A minibinder for a lysozyme inhibitor LprI-like protein

The surface we are looking at is built mostly from helices, with a few loop residues, and it mixes greasy side chains with charged ones. It belongs to a Lysobacter protein containing a lysozyme inhibitor LprI-like N-terminal domain, and our binder was a 67-residue helical miniprotein. Nothing here was measured: the complexes were predicted, and each effect on binding was judged from their modelled interfaces.

The target: MSKFTLLKHAALVTALSLGCGCASAARPGTGKAPEPAAPEEDCLVVGDTQTRELCFSRKPEAEIEECERMRPFACKPYRDMHRLDRELAALTRDLSARAQKRYAAYAEDDAAYLGDLSAYIDASGEAWAASRDADCLLEPFAQGMSRREAGGLTEACRVERTQARIARLKEIVSTFK

The starting binder: MSEESKRVAEEVFEQFKEYLSILRKKGELTDEIYDDAEDIYAIILFLAEKGFNKQARELMRQLMALA

The predicted pose of the binder on its target:
């Protein structure tokens, strides 16, 4: 019996002993369950990183969660990023709305003020995202990972950087009264 | 899911990346070993996300010991 077989058994016994009550409905241990026989678009087979990011960004959350159930290591960062993208977009809209409201009176003396403010918020976000994406393409190279797994490392880097941006924007938003 | 569970889930993800890197550098990362290891990681991640943090960490430690 292989060391992996013994460890798999120990892991399953541990999960069952902890009373994970919806085990058959929520079981993670079927990671080798057969894929559906029907052909499906699979974002993980897309070789180009930017194209793969766009592929995942268009998927409904349920499809990404199914990806994670079937291939948890490869898909987890894409599931995390899918949720973070929605949060970042909502937070950016909230920031813009609060800034527009706070400085609305300036438009009386400077008709372009609020439009410029909105443009600067958008430009800042675009520049940050471009910097994040460029840095995160470097991450797998710096860690010595093969191109086969580089996509997952790139996405994990994007998750970390996006979490940091969200935290920064929440600080800014909290300063508006 | 608690903030501690999120941190442990991220921790075991980083440790699994390191595990694969170790095996790849040794030339020992076959498709069969990857599949077996990912099955174990799936259970580890599930436990971490349910808040069983000590158990998730212990199983991850045992997986790393196979490297």
């Amino acid at each position: 019996m292989s060391k992996f077989t013994l460890l798999k058994h120990a892991a399953l016994v541990t999960a069952l002993s902890l009373g994970c009550g919806c085990a058959s409905a929520a079981r993670p241990g079927t990671g080798k369950a057969p894929e559906p026989a029907a052909p499906e678009e699979d974002c993980l087979v897309v070789g180009d990183t930017q194209t793969r990011e766009l592929c995942f960004s268009r998927k409904p959350e349920a499809e990404i969660e199914e990806c994670e159930r079937m291939r948890p290591f490869a898909c987890k960062p894409y599931r995390d990023m899918h949720r973070l993208d929605r949060e970042l977009a909502a937070l950016t809209r909230d920031l813009s709305a609060r800034a527009q409201k706070r400085y609305a009176a300036y438009a009386e003396d400077d008709a372009a003020y609020l439009g410029d403010l909105s443009a600067y918020i958008d430009a800042s976000g675009e520049a940050w995202a471009a910097s994040r994406d460029a840095d995160c393409l470097l991450e797998p190279f710096a860690q010595g990972m093969s191109r086969r797994e580089a996509g997952g490392l790139t996405e994990a880097c994007r998750v970390e950087r996006t979490q940091a941006r969200i935290a920064r924007l929440k600080e800014i938003v909290s300063t508006f009264k | 899911m608690s903030e501690e569970s999120k941190r442990v889930a991220e921790e075991v993800f980083e440790q699994f990346k390191e595990y694969l890197s170790i095996l790849r550098k040794k030339g020992e990362l076959t498709d069969e070993i990857y599949d077996d290891a990912e099955d174990i990681y799936a259970i580890i991640l599930f436990l971490a996300e349910k808040g069983f943090n000590k158990q998730a960490r212990e199983l991850m430690r045992q997986l790393m010991a196979l490297a």

Each mutant was made from the best design so far, which I will call the baseline. Replacements always refer to binder residues.

Mutant 1. We begin with Y19→R in the first helix and D35→W in the second. The starting binder had no reliable placement on the target, so neither old residue had known partners. Mutant versus baseline, the predicted advantage went to the baseline, which stayed. The mutant could not be placed reliably either, leaving no contacts to explain the drop.

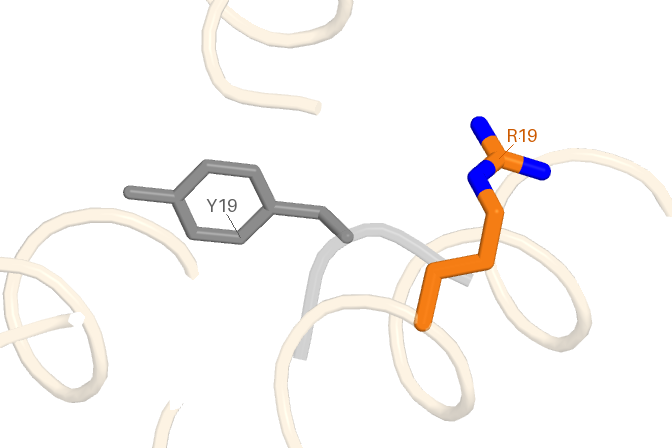
Y19→R, with the old binder laid onto the new pose, the old side chain gray and the new one orange; no target residue, otherwise blue, is near enough to draw. Only one of the repeated predictions is pictured each time, with dashes for its possible hydrogen bonds; the text goes by what most predictions agree on, which may be fewer bonds.

Mutant 2. I40→V shortened a second-helix side chain whose partners were likewise unknown. This mutant was predicted to be neither appreciably stronger nor weaker as a binder, and was set aside. Its position on the target remained uncertain, so the tie tells us little.

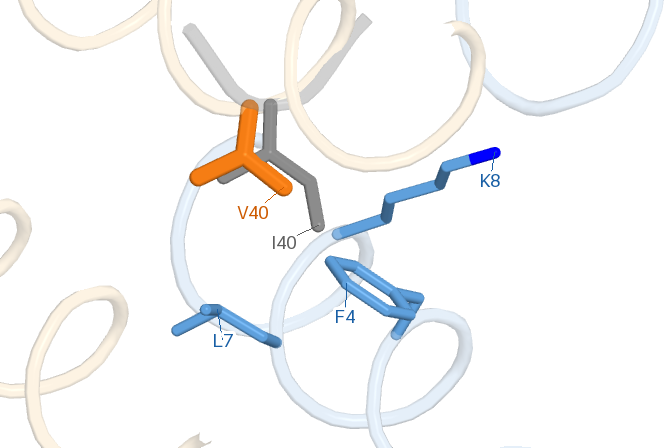
I40→V, with target F4, L7 and K8.

Mutant 3. F13→Y added a hydroxyl to a first-helix ring, again with no established contacts. The predicted affinity came out ahead, and this became the baseline. Now we had a credible pose, with Y13 lying against target F73 and K76. Tyrosine plausibly suits such a spot, offering a ring to the phenylalanine and a polar tip to the lysine's surroundings.

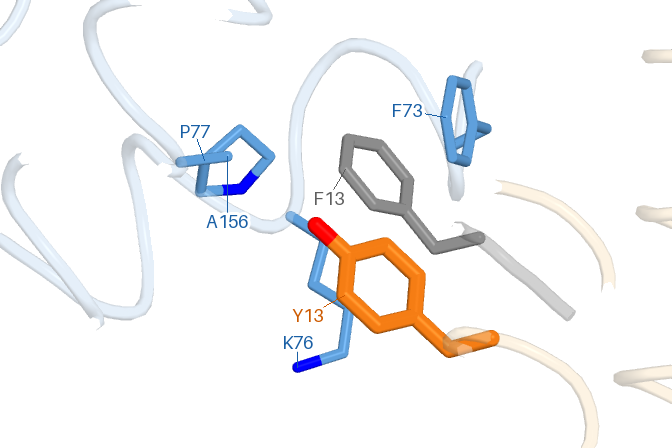
F13→Y, with target F73, K76, P77 and A156.

Mutant 4. Binder D35 formed a salt bridge with target R148. With D35→S, the binder was expected to hold the target much as before, and the baseline stood. Serine found no lasting partner, and the bridge from binder E10 to target K76 also disappeared. Apparently these charge pairs contributed little, as often happens when water competes for them.

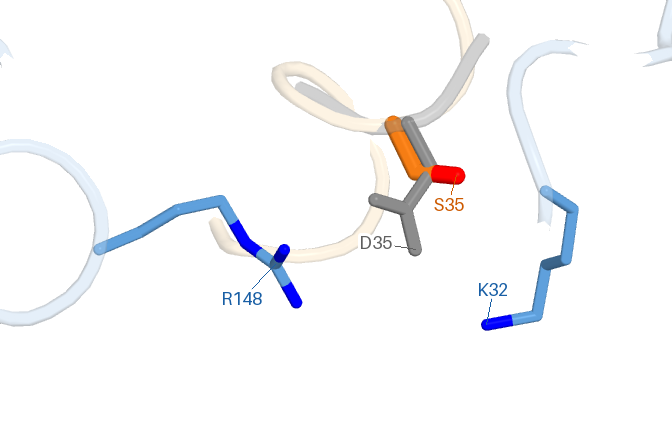
D35→S, with target K32 and R148.

Mutant 5. E38→R and I40→N came together in the second helix. The glutamate had rested on target F73, and the isoleucine on target L7 and K8. In predicted binding, the baseline won by a wide margin and was retained. The mutant no longer had a dependable pose. Reversing a charge or putting an amide into a greasy contact could each do that, and we cannot separate them here.

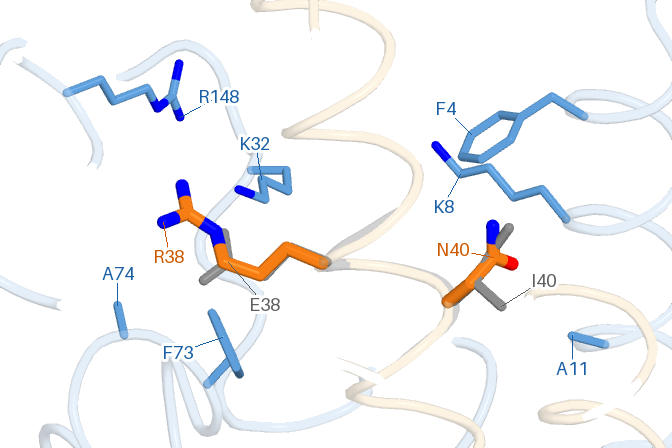
E38→R and I40→N, with the mutant laid onto the earlier pose, near target F4, K8, F73 and R148.

Mutant 6. Y19→L replaced a first-helix ring that leaned on target F4. The mutant was modelled as the stronger binder and took over as baseline. Curiously, leucine itself made no persistent target contact. Instead, binder L23 reached target F4, and binder D36 packed against and hydrogen-bonded to target T5, while contacts with target T14, C20 and R148 were lost. Perhaps the smaller side chain let its neighbours settle more closely.

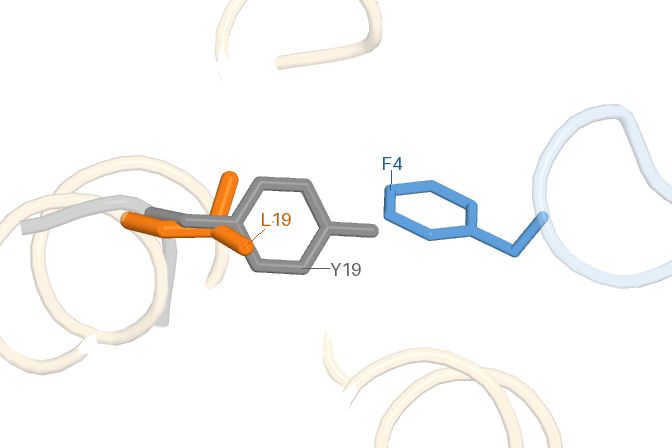
Y19→L, with target F4.

Mutant 7. Next came R24→H in the first helix and Y34→F in the second. The arginine had touched target M145 and formed a salt bridge with target E149; the tyrosine had lain against target R148 and E149. The computed affinity came out about even, so neither replacement was kept. Histidine hydrogen-bonded to target E149 and the backbone of G144, and packed against G144 and M145, while phenylalanine retained only R148. The new hydrogen bonds may have offset what was lost.

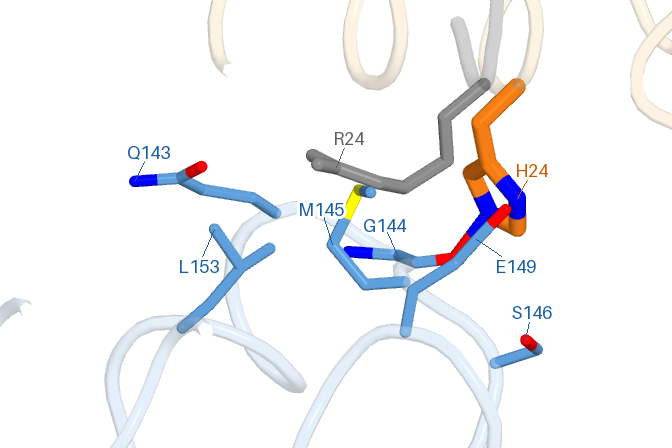
R24→H, with target G144, M145, E149 and L153.

Mutant 8. This one combined L29→M, at a loop residue touching target E149, with L47→T, at a second-helix residue touching target A15. The models suggested it would bind far less avidly, and it was dropped. Methionine lay against target S146, threonine only grazed target A15 and L18, and binder Y41 lost its hold on target P72 and F73. Threonine is smaller, more polar and less comfortable in a helix than leucine, but either replacement could have been responsible.

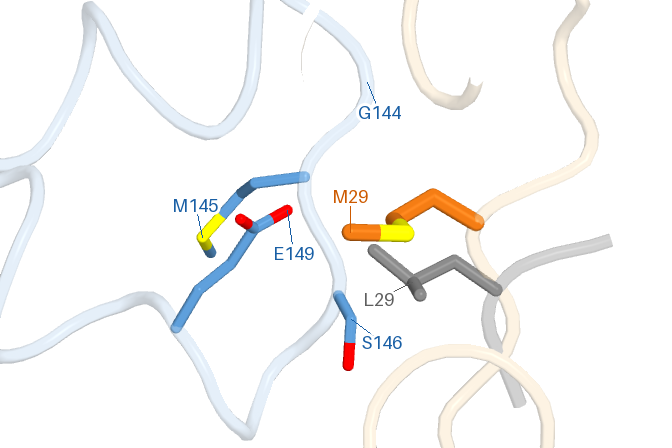
L29→M, with target G144, M145, S146 and E149.

Mutant 9. L66→F changed a third-helix residue nestled against target K3, F4 and L7. Compared for predicted binding, the baseline had the advantage and stayed. The ring kept K3 and F4 but missed L7, as did binder L59, and binder D36 let go of target T5. Despite some new contacts elsewhere, the rigid ring seems to have fitted this corner less well.

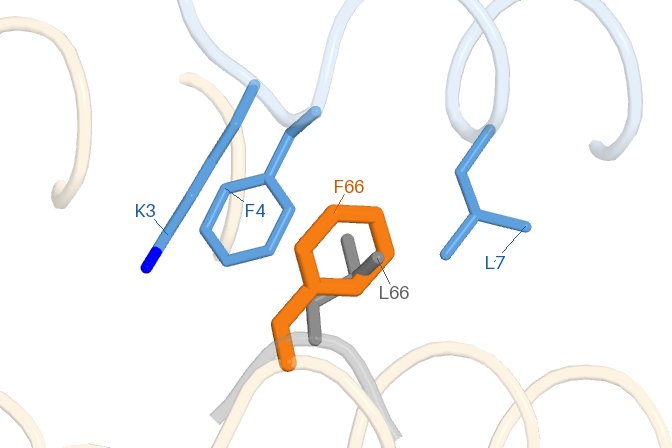
L66→F, with target K3, F4 and L7.

Mutant 10. Y13→R took us back to the tyrosine on target F73 and K76. The result was predicted to be the weaker binder, so tyrosine remained. Arginine still reached F73 but no longer K76. Losing the ring and bringing a positive charge near a lysine would both be plausible costs.

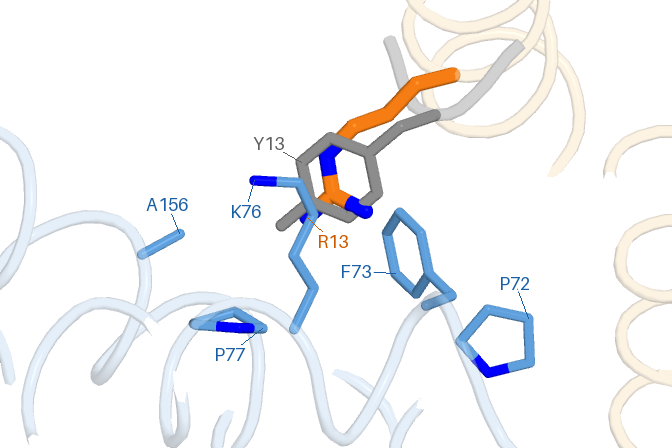
Y13→R, with target P72, F73, K76 and P77.

Mutant 11. E38→M altered a glutamate that, in this baseline, only brushed target F73 and A74. The modelled affinity fell far behind, and the replacement was discarded. The binder shifted, putting methionine against target G152 and pulling binder Y13 and F16 off target F73. The glutamate may have helped set the orientation, though its slight contacts do not show how.

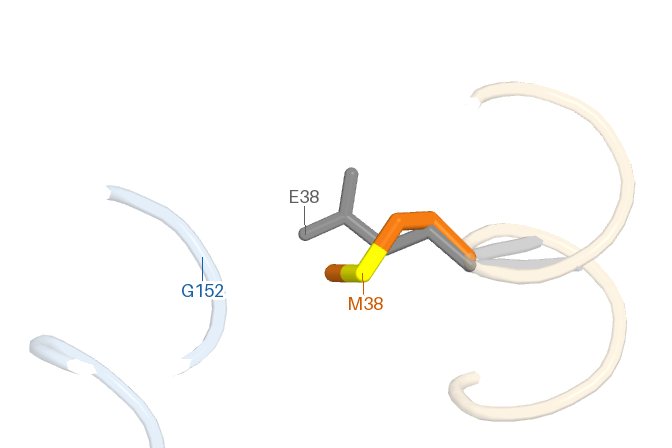
E38→M, with the old binder laid onto the new pose, beside target G152.

Mutant 12. In the second helix, L45 sat on target P72. With L45→F, the binder was predicted to grip the target more avidly, giving us a new baseline. Phenylalanine stayed on P72, binder Y13 gained target P77, and binder F52 regained target C20, although binder L47 left target A15. Aromatic faces stack well against proline rings, which may explain the gain.

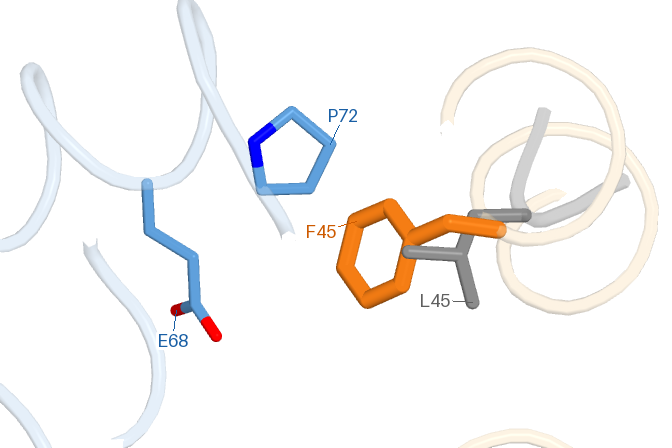
L45→F, with target E68 and P72.

Mutant 13. F16→M and K17→R changed neighbours in the first helix. Both old residues touched target F73, and the lysine also reached target L153 and A156. The predicted advantage went to the mutant, and both replacements were carried forward. The new side chains each packed on F73 alone, and binder E38 now formed a salt bridge with target R71. Repacking around F73 may have enabled that bridge, but neither replacement can claim the credit individually.

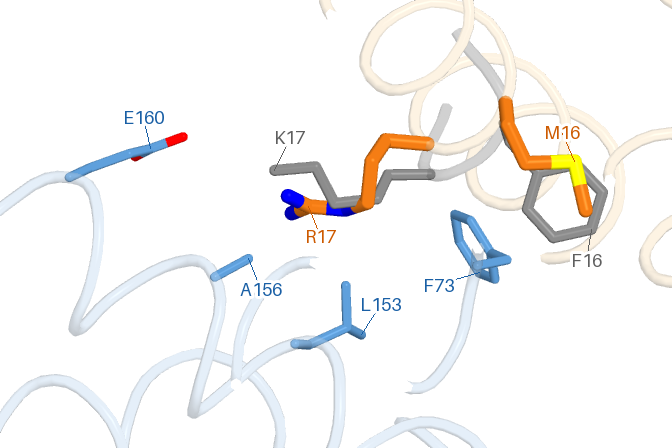
F16→M and K17→R, with target F73, L153, A156 and E160.

Mutant 14. Y41→Q replaced a second-helix ring spanning target P72 and F73. This mutant was computed to be a much weaker binder and was not kept. Glutamine scarcely reached P72, binder F45 lost that proline, and the bridge from binder E38 to target R71 broke. The broad ring probably supported the packing around it in a way a flexible amide could not.

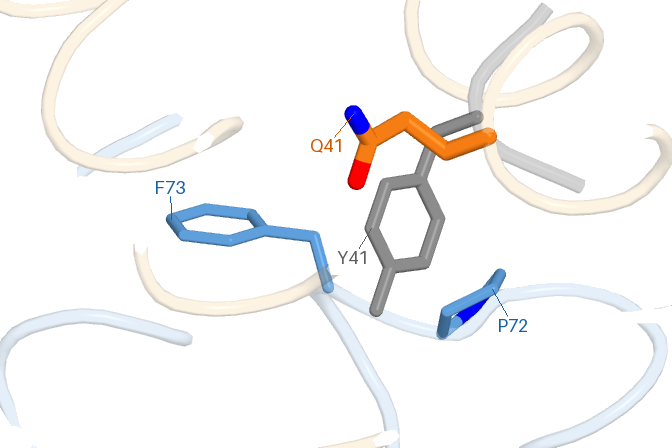
Y41→Q, with target P72 and F73.

Mutant 15. E38→Y replaced the glutamate now paired with target R71. Its predicted affinity came out far behind, leaving the baseline in place. Tyrosine packed against target F73 but could not supply the salt bridge. Positive, greasy and aromatic side chains had all fared badly here, the first alongside another replacement, which suggests that the negative charge mattered.

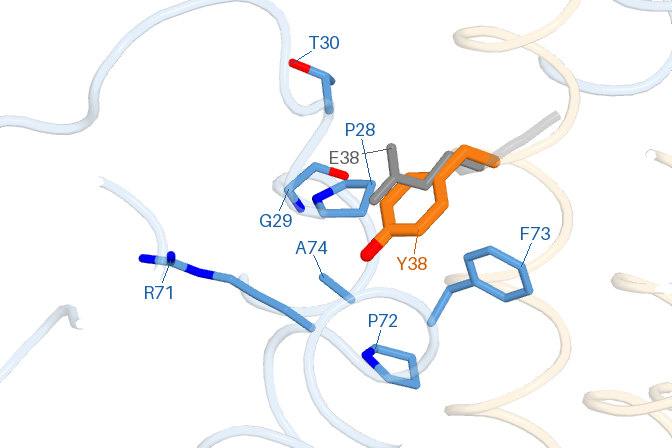
E38→Y, with target R71, P72, F73 and A74.

The best design overall was therefore mutant 13, carrying F13→Y, F16→M, K17→R, Y19→L and L45→F. It had a confidently modelled interface and was predicted to bind far better than the starting design.

Its sequence: MSEESKRVAEEVYEQMRELLSILRKKGELTDEIYDDAEDIYAIIFFLAEKGFNKQARELMRQLMALA

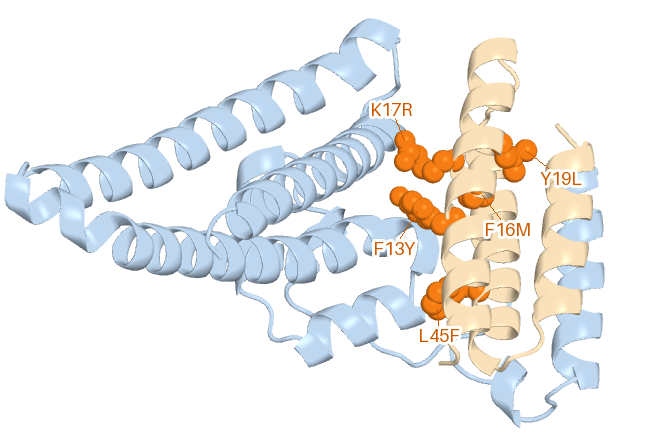
The final complex, with the target pale blue, the binder pale orange and side chains that differ from the start as orange spheres.

So what does this target want? The predictions favor close packing around target P72 and F73, with tyrosines at binder positions 13 and 41, phenylalanine at 45, and M16, R17 and L20 alongside. They favor glutamate at binder position 38, within reach of target R71.

On the target's N-terminal stretch, the models favor aliphatic side chains: binder L23, I33, I40, L59, L63 and L66 covered target F4 and L7, though most were never varied. Leucine was preferred at binder position 19, even without a direct contact. The salt bridges from binder positions 24 and 35 looked negotiable.

What the predictions disfavor is removing the acid at binder position 38, trading the ring at 13 for arginine or at 41 for glutamine, and putting phenylalanine at 66. Small polar residues at 40 and 47 also deserve caution, though each was tried only as part of a pair.